# Mutating a nanobody against crotonobetaine/carnitine-CoA ligase

The target was crotonobetaine/carnitine-CoA ligase from Enterobacteriaceae.

Target sequence, possibly a single domain: MAGCIPAIPDTATKKAFFIFVDRRCNMIKRGGENVSCVELENIIATHPKIQDIVVVGIKDSIRDEAIKAFVVLNEGETLSEEEFFRFCEQNMAKFKVPSYLEIRKDLPRNCSGKIIRKNLK

Starting nanobody, numbered sequentially along the chain: QVKLEESGGGLVQAGGSLRLSCAASGSISSISYLGWFRQAPGKEREFVADISGDSDKTYYADSVKGRFTIYRDNYKNTVYLQMNSLKPEDTAVYYCNAERIRGNINYWGQGTQVTVSS

All structures here were computed, and each outcome reflects a predicted interface score rather than a measured affinity.

## R102E

The mutant R102E scored below the starting design. It reversed a charge in CDR3, but neither nanobody could be placed reliably on the target, so contacts offered no explanation.

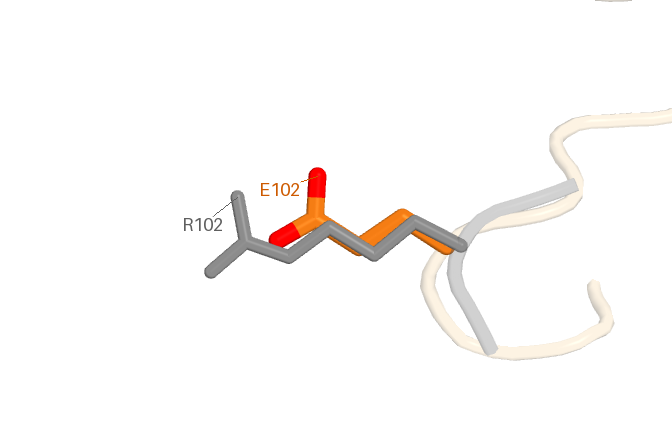
R102E, with the old binder laid onto the new pose and no target residue near enough to draw; close-ups show old side chains in gray, new ones in orange and target residues in blue. Throughout, dashed lines are the polar contacts of just the one model drawn; the discussion ignores those that don't recur across predictions.

## D50M and D54N

Predicted binding was reduced by D50M with D54N. The pair removed two negative charges from CDR2, but the binding mode remained uncertain, and so did the cause.

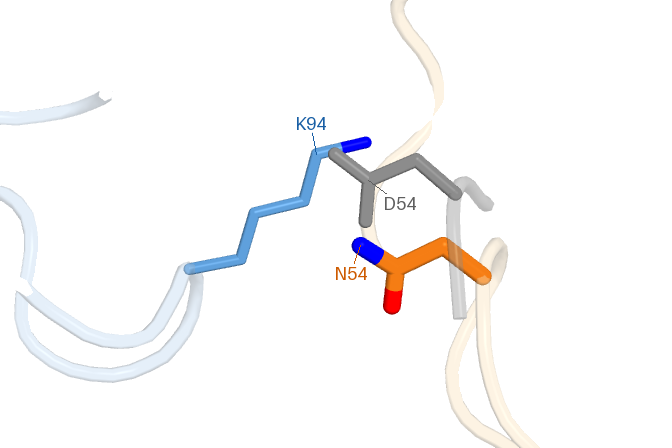
D54N beside target K94.

## G103A

G103A was inferior to the starting design by the score. Alanine added a methyl group at a flexible point in CDR3, but again there was no dependable complex to interpret.

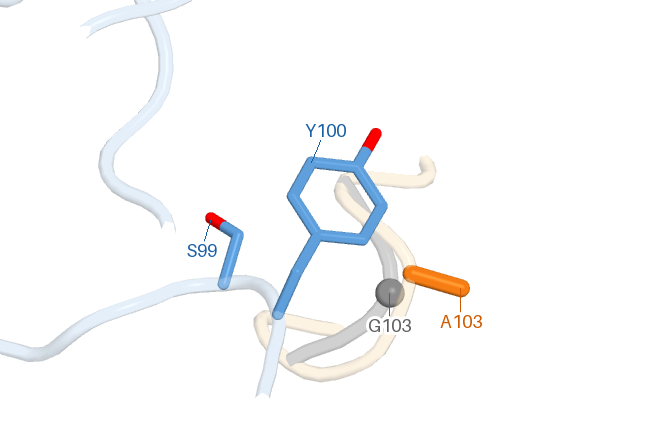
G103A with target S99 and Y100.

## S52F

S52F improved predicted binding, and this mutant became the current lead. The nanobody now adopted a well-defined pose, with the new CDR2 ring against target G31, E33 and F95. Phenylalanine probably supplied a nonpolar surface for this patch that the small, polar serine could not.

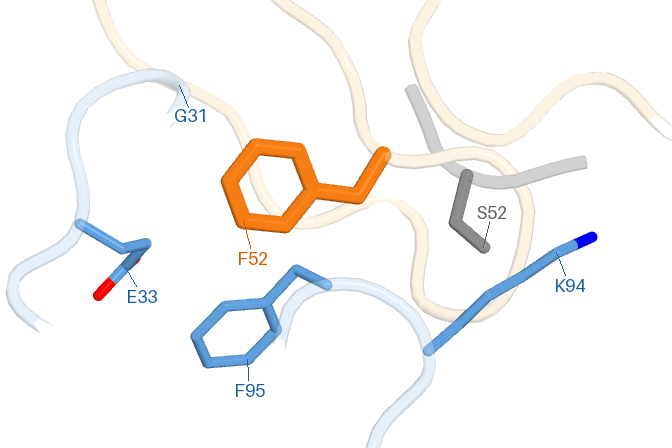
S52F with target G31, E33, K94 and F95.

## S32T and G103Y

Adding S32T and G103Y gave a mutant that scored above the current lead, and both were kept alongside S52F. In CDR1, S32 had only grazed target K94, whereas threonine, with its extra methyl group, rested against K94 and F95.

In CDR3, G103 had used its backbone to hydrogen-bond to target S99 and Y100. Tyrosine kept the backbone pairing with S99, lay against target E81 and F85, and hydrogen-bonded to E81. Binder R102 also gained a salt bridge to target E89. A ring tipped with a hydroxyl plausibly suited this mixed aromatic and acidic surface, although neither mutation could be credited alone.

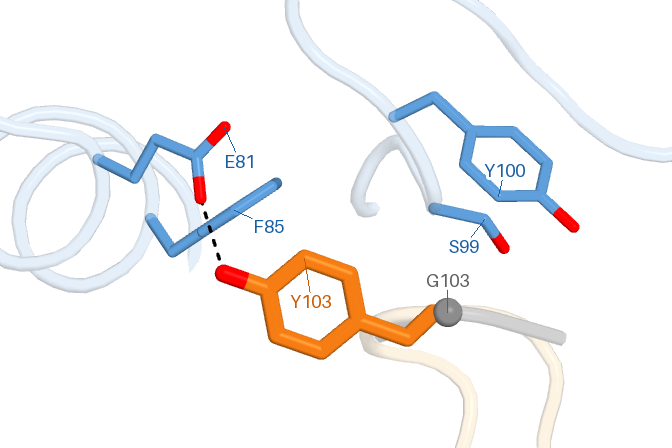
G103Y with target E81, F85, S99 and Y100.

## S29F, Y59T and I101L

The combination of S29F, Y59T and I101L scored far below the current lead. Binder position 29 stayed in marginal contact with target K94. T59 preserved the tyrosine's contact with target G32 and added a hydrogen bond to the backbone of G31.

The larger changes were in CDR3. I101 had touched target F95 and made a backbone hydrogen bond to S99, but L101 lay against target E89 and V97 instead. Binder Y103 shifted its packing from target E81 and F85 to Y100, and binder N104 gained a hydrogen bond to target S99. This rearrangement may have been costly, but no single mutation could be blamed.

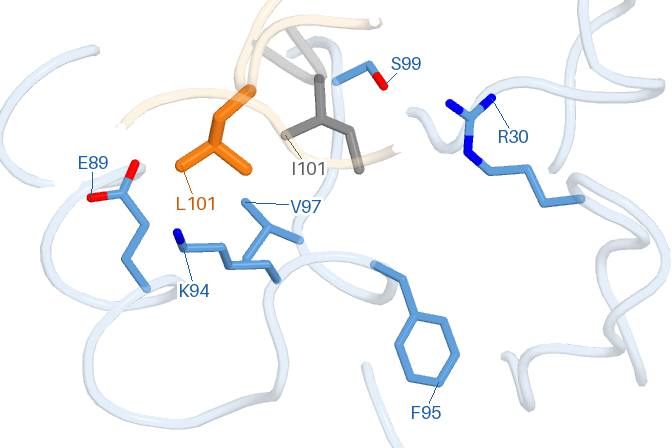
I101L with target E89, F95, V97 and S99.

## S30G, I101S and N106D

Predicted binding was greatly reduced by S30G, I101S and N106D together. In the current lead, S30 of CDR1 had no consistent partner, I101 met target F95 and S99, and N106 of CDR3 lay against target I62 while hydrogen-bonding to R63. The mutant had no reliable pose, leaving the fate of those contacts unknown.

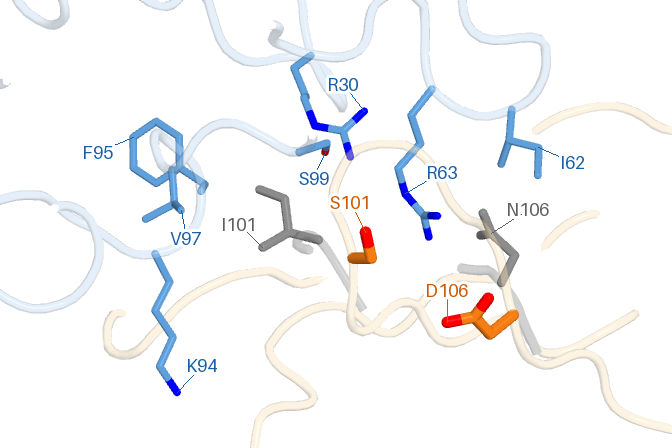
I101S and N106D laid onto the earlier design's pose, with target I62, R63, F95 and S99.

## N106D

On its own, N106D was inferior by the score. Aspartate retained the contact with target I62 and replaced the hydrogen bond to R63 with a salt bridge, but it also brought a negative charge close to target D60. That repulsion may have outweighed the new ion pair, making the neutral amide a better match.

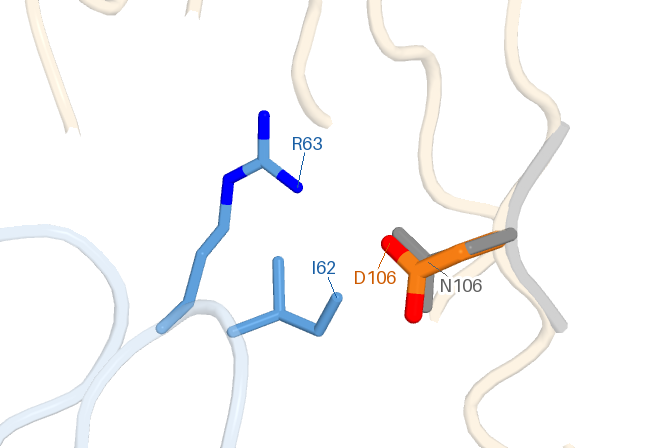
N106D with target I62 and R63.

## F52L, I101S and N106D

The mutant carrying F52L, I101S and N106D fell far below the current lead in score. It shrank two side chains that had touched target F95 and repeated the unfavorable aspartate. Because it could not be positioned with confidence, the share of each mutation was unclear.

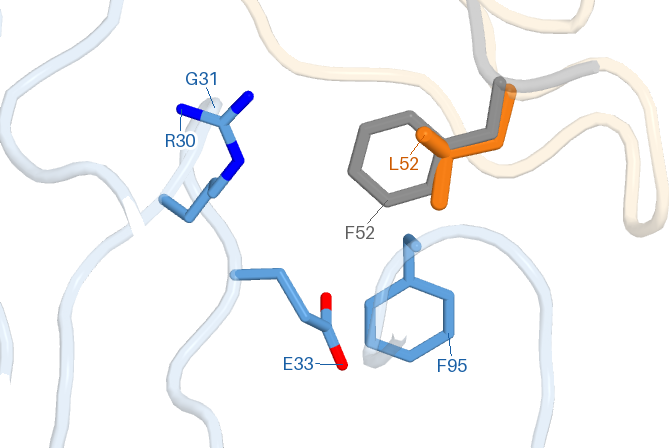
F52L laid onto the earlier design's pose, with target R30, G31, E33 and F95.

## F52L, Y103S and N104R

Together, F52L, Y103S and N104R sharply reduced predicted binding. L52 still reached target F95 but no longer G31 or E33, and S103 kept none of the tyrosine's steady contacts. In CDR3, N104 had hydrogen-bonded to target R30 and D60 while resting on Y100. Arginine gave up those two bonds, lying against target S99 and Y100 and hydrogen-bonding to the latter. Losses at any of the three positions could have contributed.

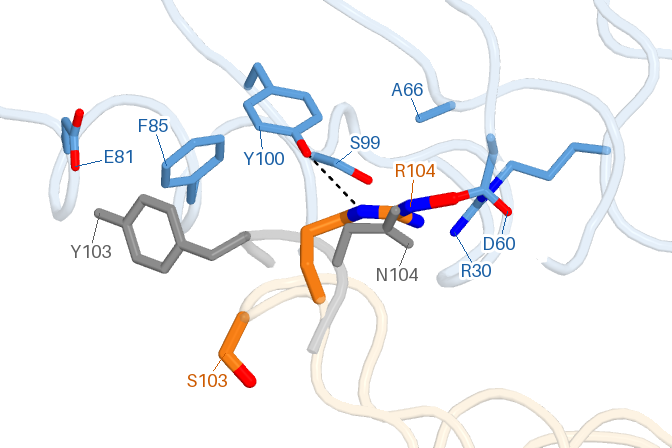
N104R and Y103S with target R30, D60, E81, F85, S99 and Y100.

## G35Y and N97L

G35Y with N97L was far inferior by the score. Both original residues had faced target R63: G35 of CDR1 brushed it, and N97 of CDR3 hydrogen-bonded to it. Tyrosine may have crowded the arginine, and a leucine side chain could not supply that bond, but there was no trustworthy pose to check either idea.

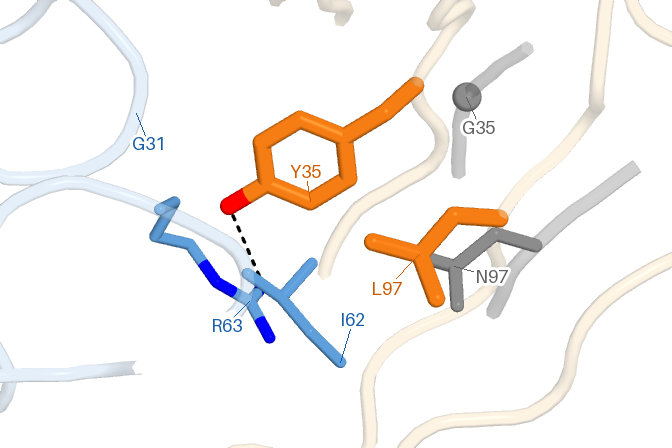
G35Y and N97L with target G31, I62 and R63.

## L34P, I101Y and R102S

A large drop in predicted binding followed L34P, I101Y and R102S. Previously, L34 had skimmed target R63, I101 had met target F95 and S99, and R102 had lain on target F85 while forming salt bridges to E82 and E89. The mutant's placement was uncertain. Losing the arginine's charge, enlarging residue 101 and straining the backbone with proline were all possible causes.

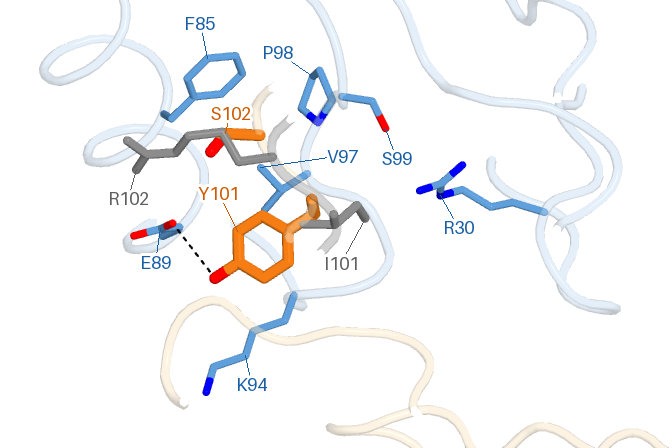
I101Y and R102S with target F85, E89, V97 and S99.

## G35P

G35P scored far below the current lead. Proline made fuller contact with target R63 than glycine had, and binder Y59 gained a hydrogen bond to the backbone of target G32. However, binder Y33 and D54 lost their packing against target R30 and K94, respectively. These modest shifts did not explain so large a decline; the position may have needed glycine's small size or backbone freedom.

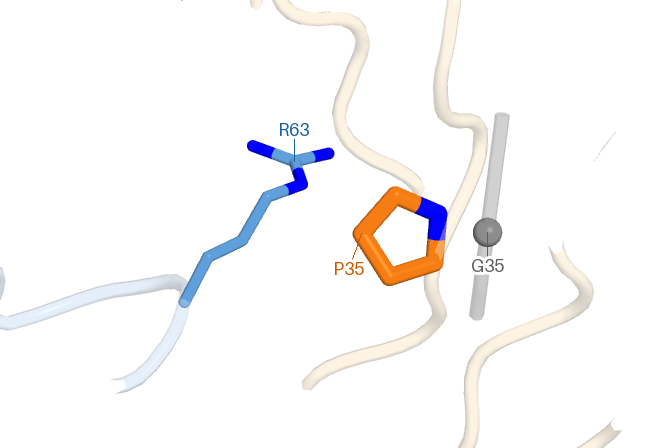
G35P beside target R63.

## Y33L and Y59R

Predicted binding was essentially unchanged by Y33L and Y59R, which were not carried forward. In CDR1, Y33 had touched target R30, R63 and F95, whereas leucine reached only R63. In CDR2, R59 exchanged contact with target G32 for contact with E33 and a hydrogen bond to the R30 backbone, but sat near the positive charge of target R63. Gains and losses may have roughly cancelled.

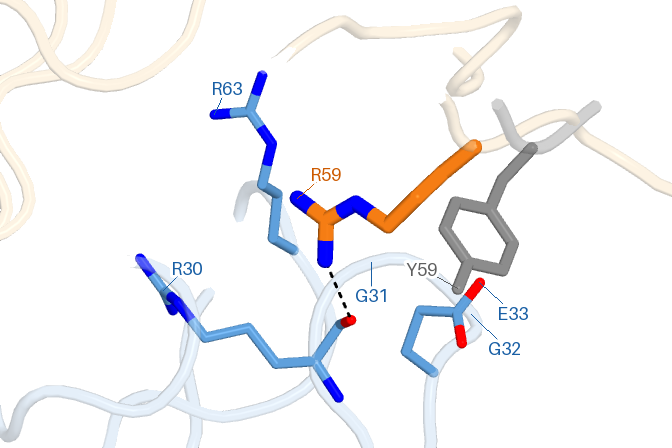
Y59R with target R30, G31, G32, E33 and R63.

## E99Y

E99Y scored about level with the current lead and was not retained. This CDR3 glutamate had formed salt bridges with target R30 and R63, but lay near the acidic D60. Tyrosine kept only the packing against target R63, while binder Y33 and F52 lost some contacts. The salt bridges apparently brought little net benefit, perhaps because repulsion offset them.

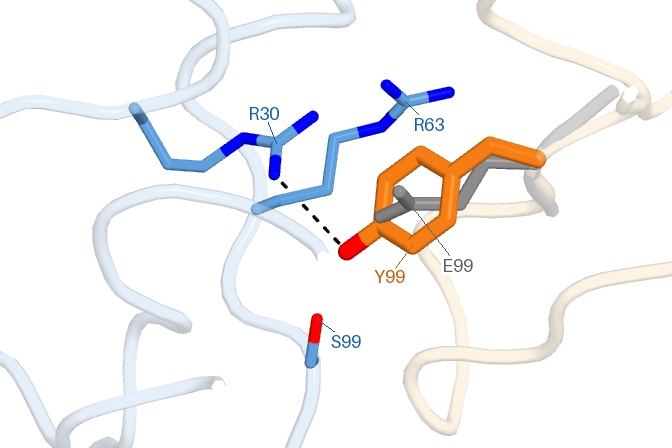
E99Y with target R30, R63 and S99.

## E99N, R100V and I101S

The mutant combining E99N, R100V and I101S was far superior by the score and became the current lead. Binder N99 replaced both salt bridges with a hydrogen bond to target R30, leaving no charge to repel D60. Neither arginine nor valine at binder position 100 made steady contact. S101 gave up the isoleucine's packing against target F95 but kept the backbone hydrogen bond to target S99.

A small neutral amide may have suited the mixed charges better than glutamate or tyrosine, although no mutant isolated its effect. I101S had also appeared in two much poorer mutants, showing how little a combined result says about one mutation.

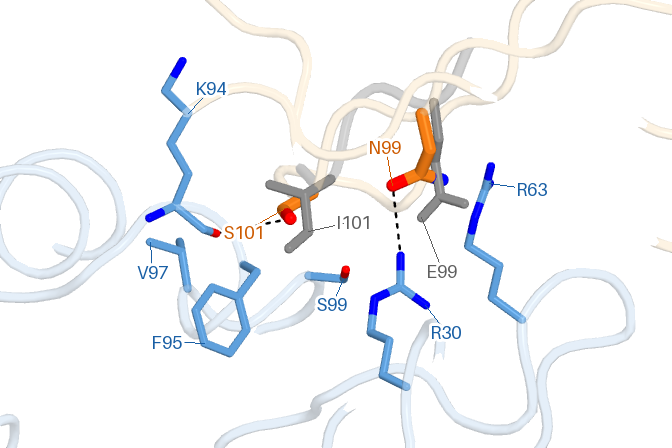
I101S and E99N with target R30, R63, F95 and S99.

## The final design and the target's preferences

The best design overall carried S32T, S52F, E99N, R100V, I101S and G103Y. It scored far above the starting nanobody, and its interface was predicted with confidence.

Final sequence: QVKLEESGGGLVQAGGSLRLSCAASGSISSITYLGWFRQAPGKEREFVADIFGDSDKTYYADSVKGRFTIYRDNYKNTVYLQMNSLKPEDTAVYYCNANVSRYNINYWGQGTQVTVSS

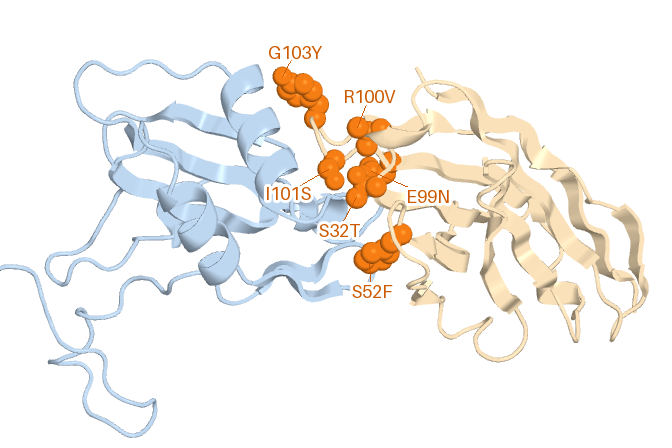
The final complex, with the target pale blue, the binder pale orange and side chains that differ from the start as orange spheres.

The predictions favored aromatic side chains at two binder positions: F52 against target E33 and F95, and Y103 against target F85, with hydrogen bonds to E81 and the S99 backbone. Binder T32 added packing on target K94 and F95. Among the charged binder residues, R102 paired with target E82 and E89, K57 with target E33, and D50 with target R63.

Facing the mixed charges of target R30, D60 and R63, the favored CDR3 used neutral hydrogen-bonding side chains, with asparagines at 97, 99, 104 and 106. The binder's framework rings F37 and W108 covered the neighboring target I62.

The predictions argued against an acid at binder position 106 and proline at 35. Less directly, they also disfavored shrinking the rings at 52 and 103 or removing the positive charge at 102.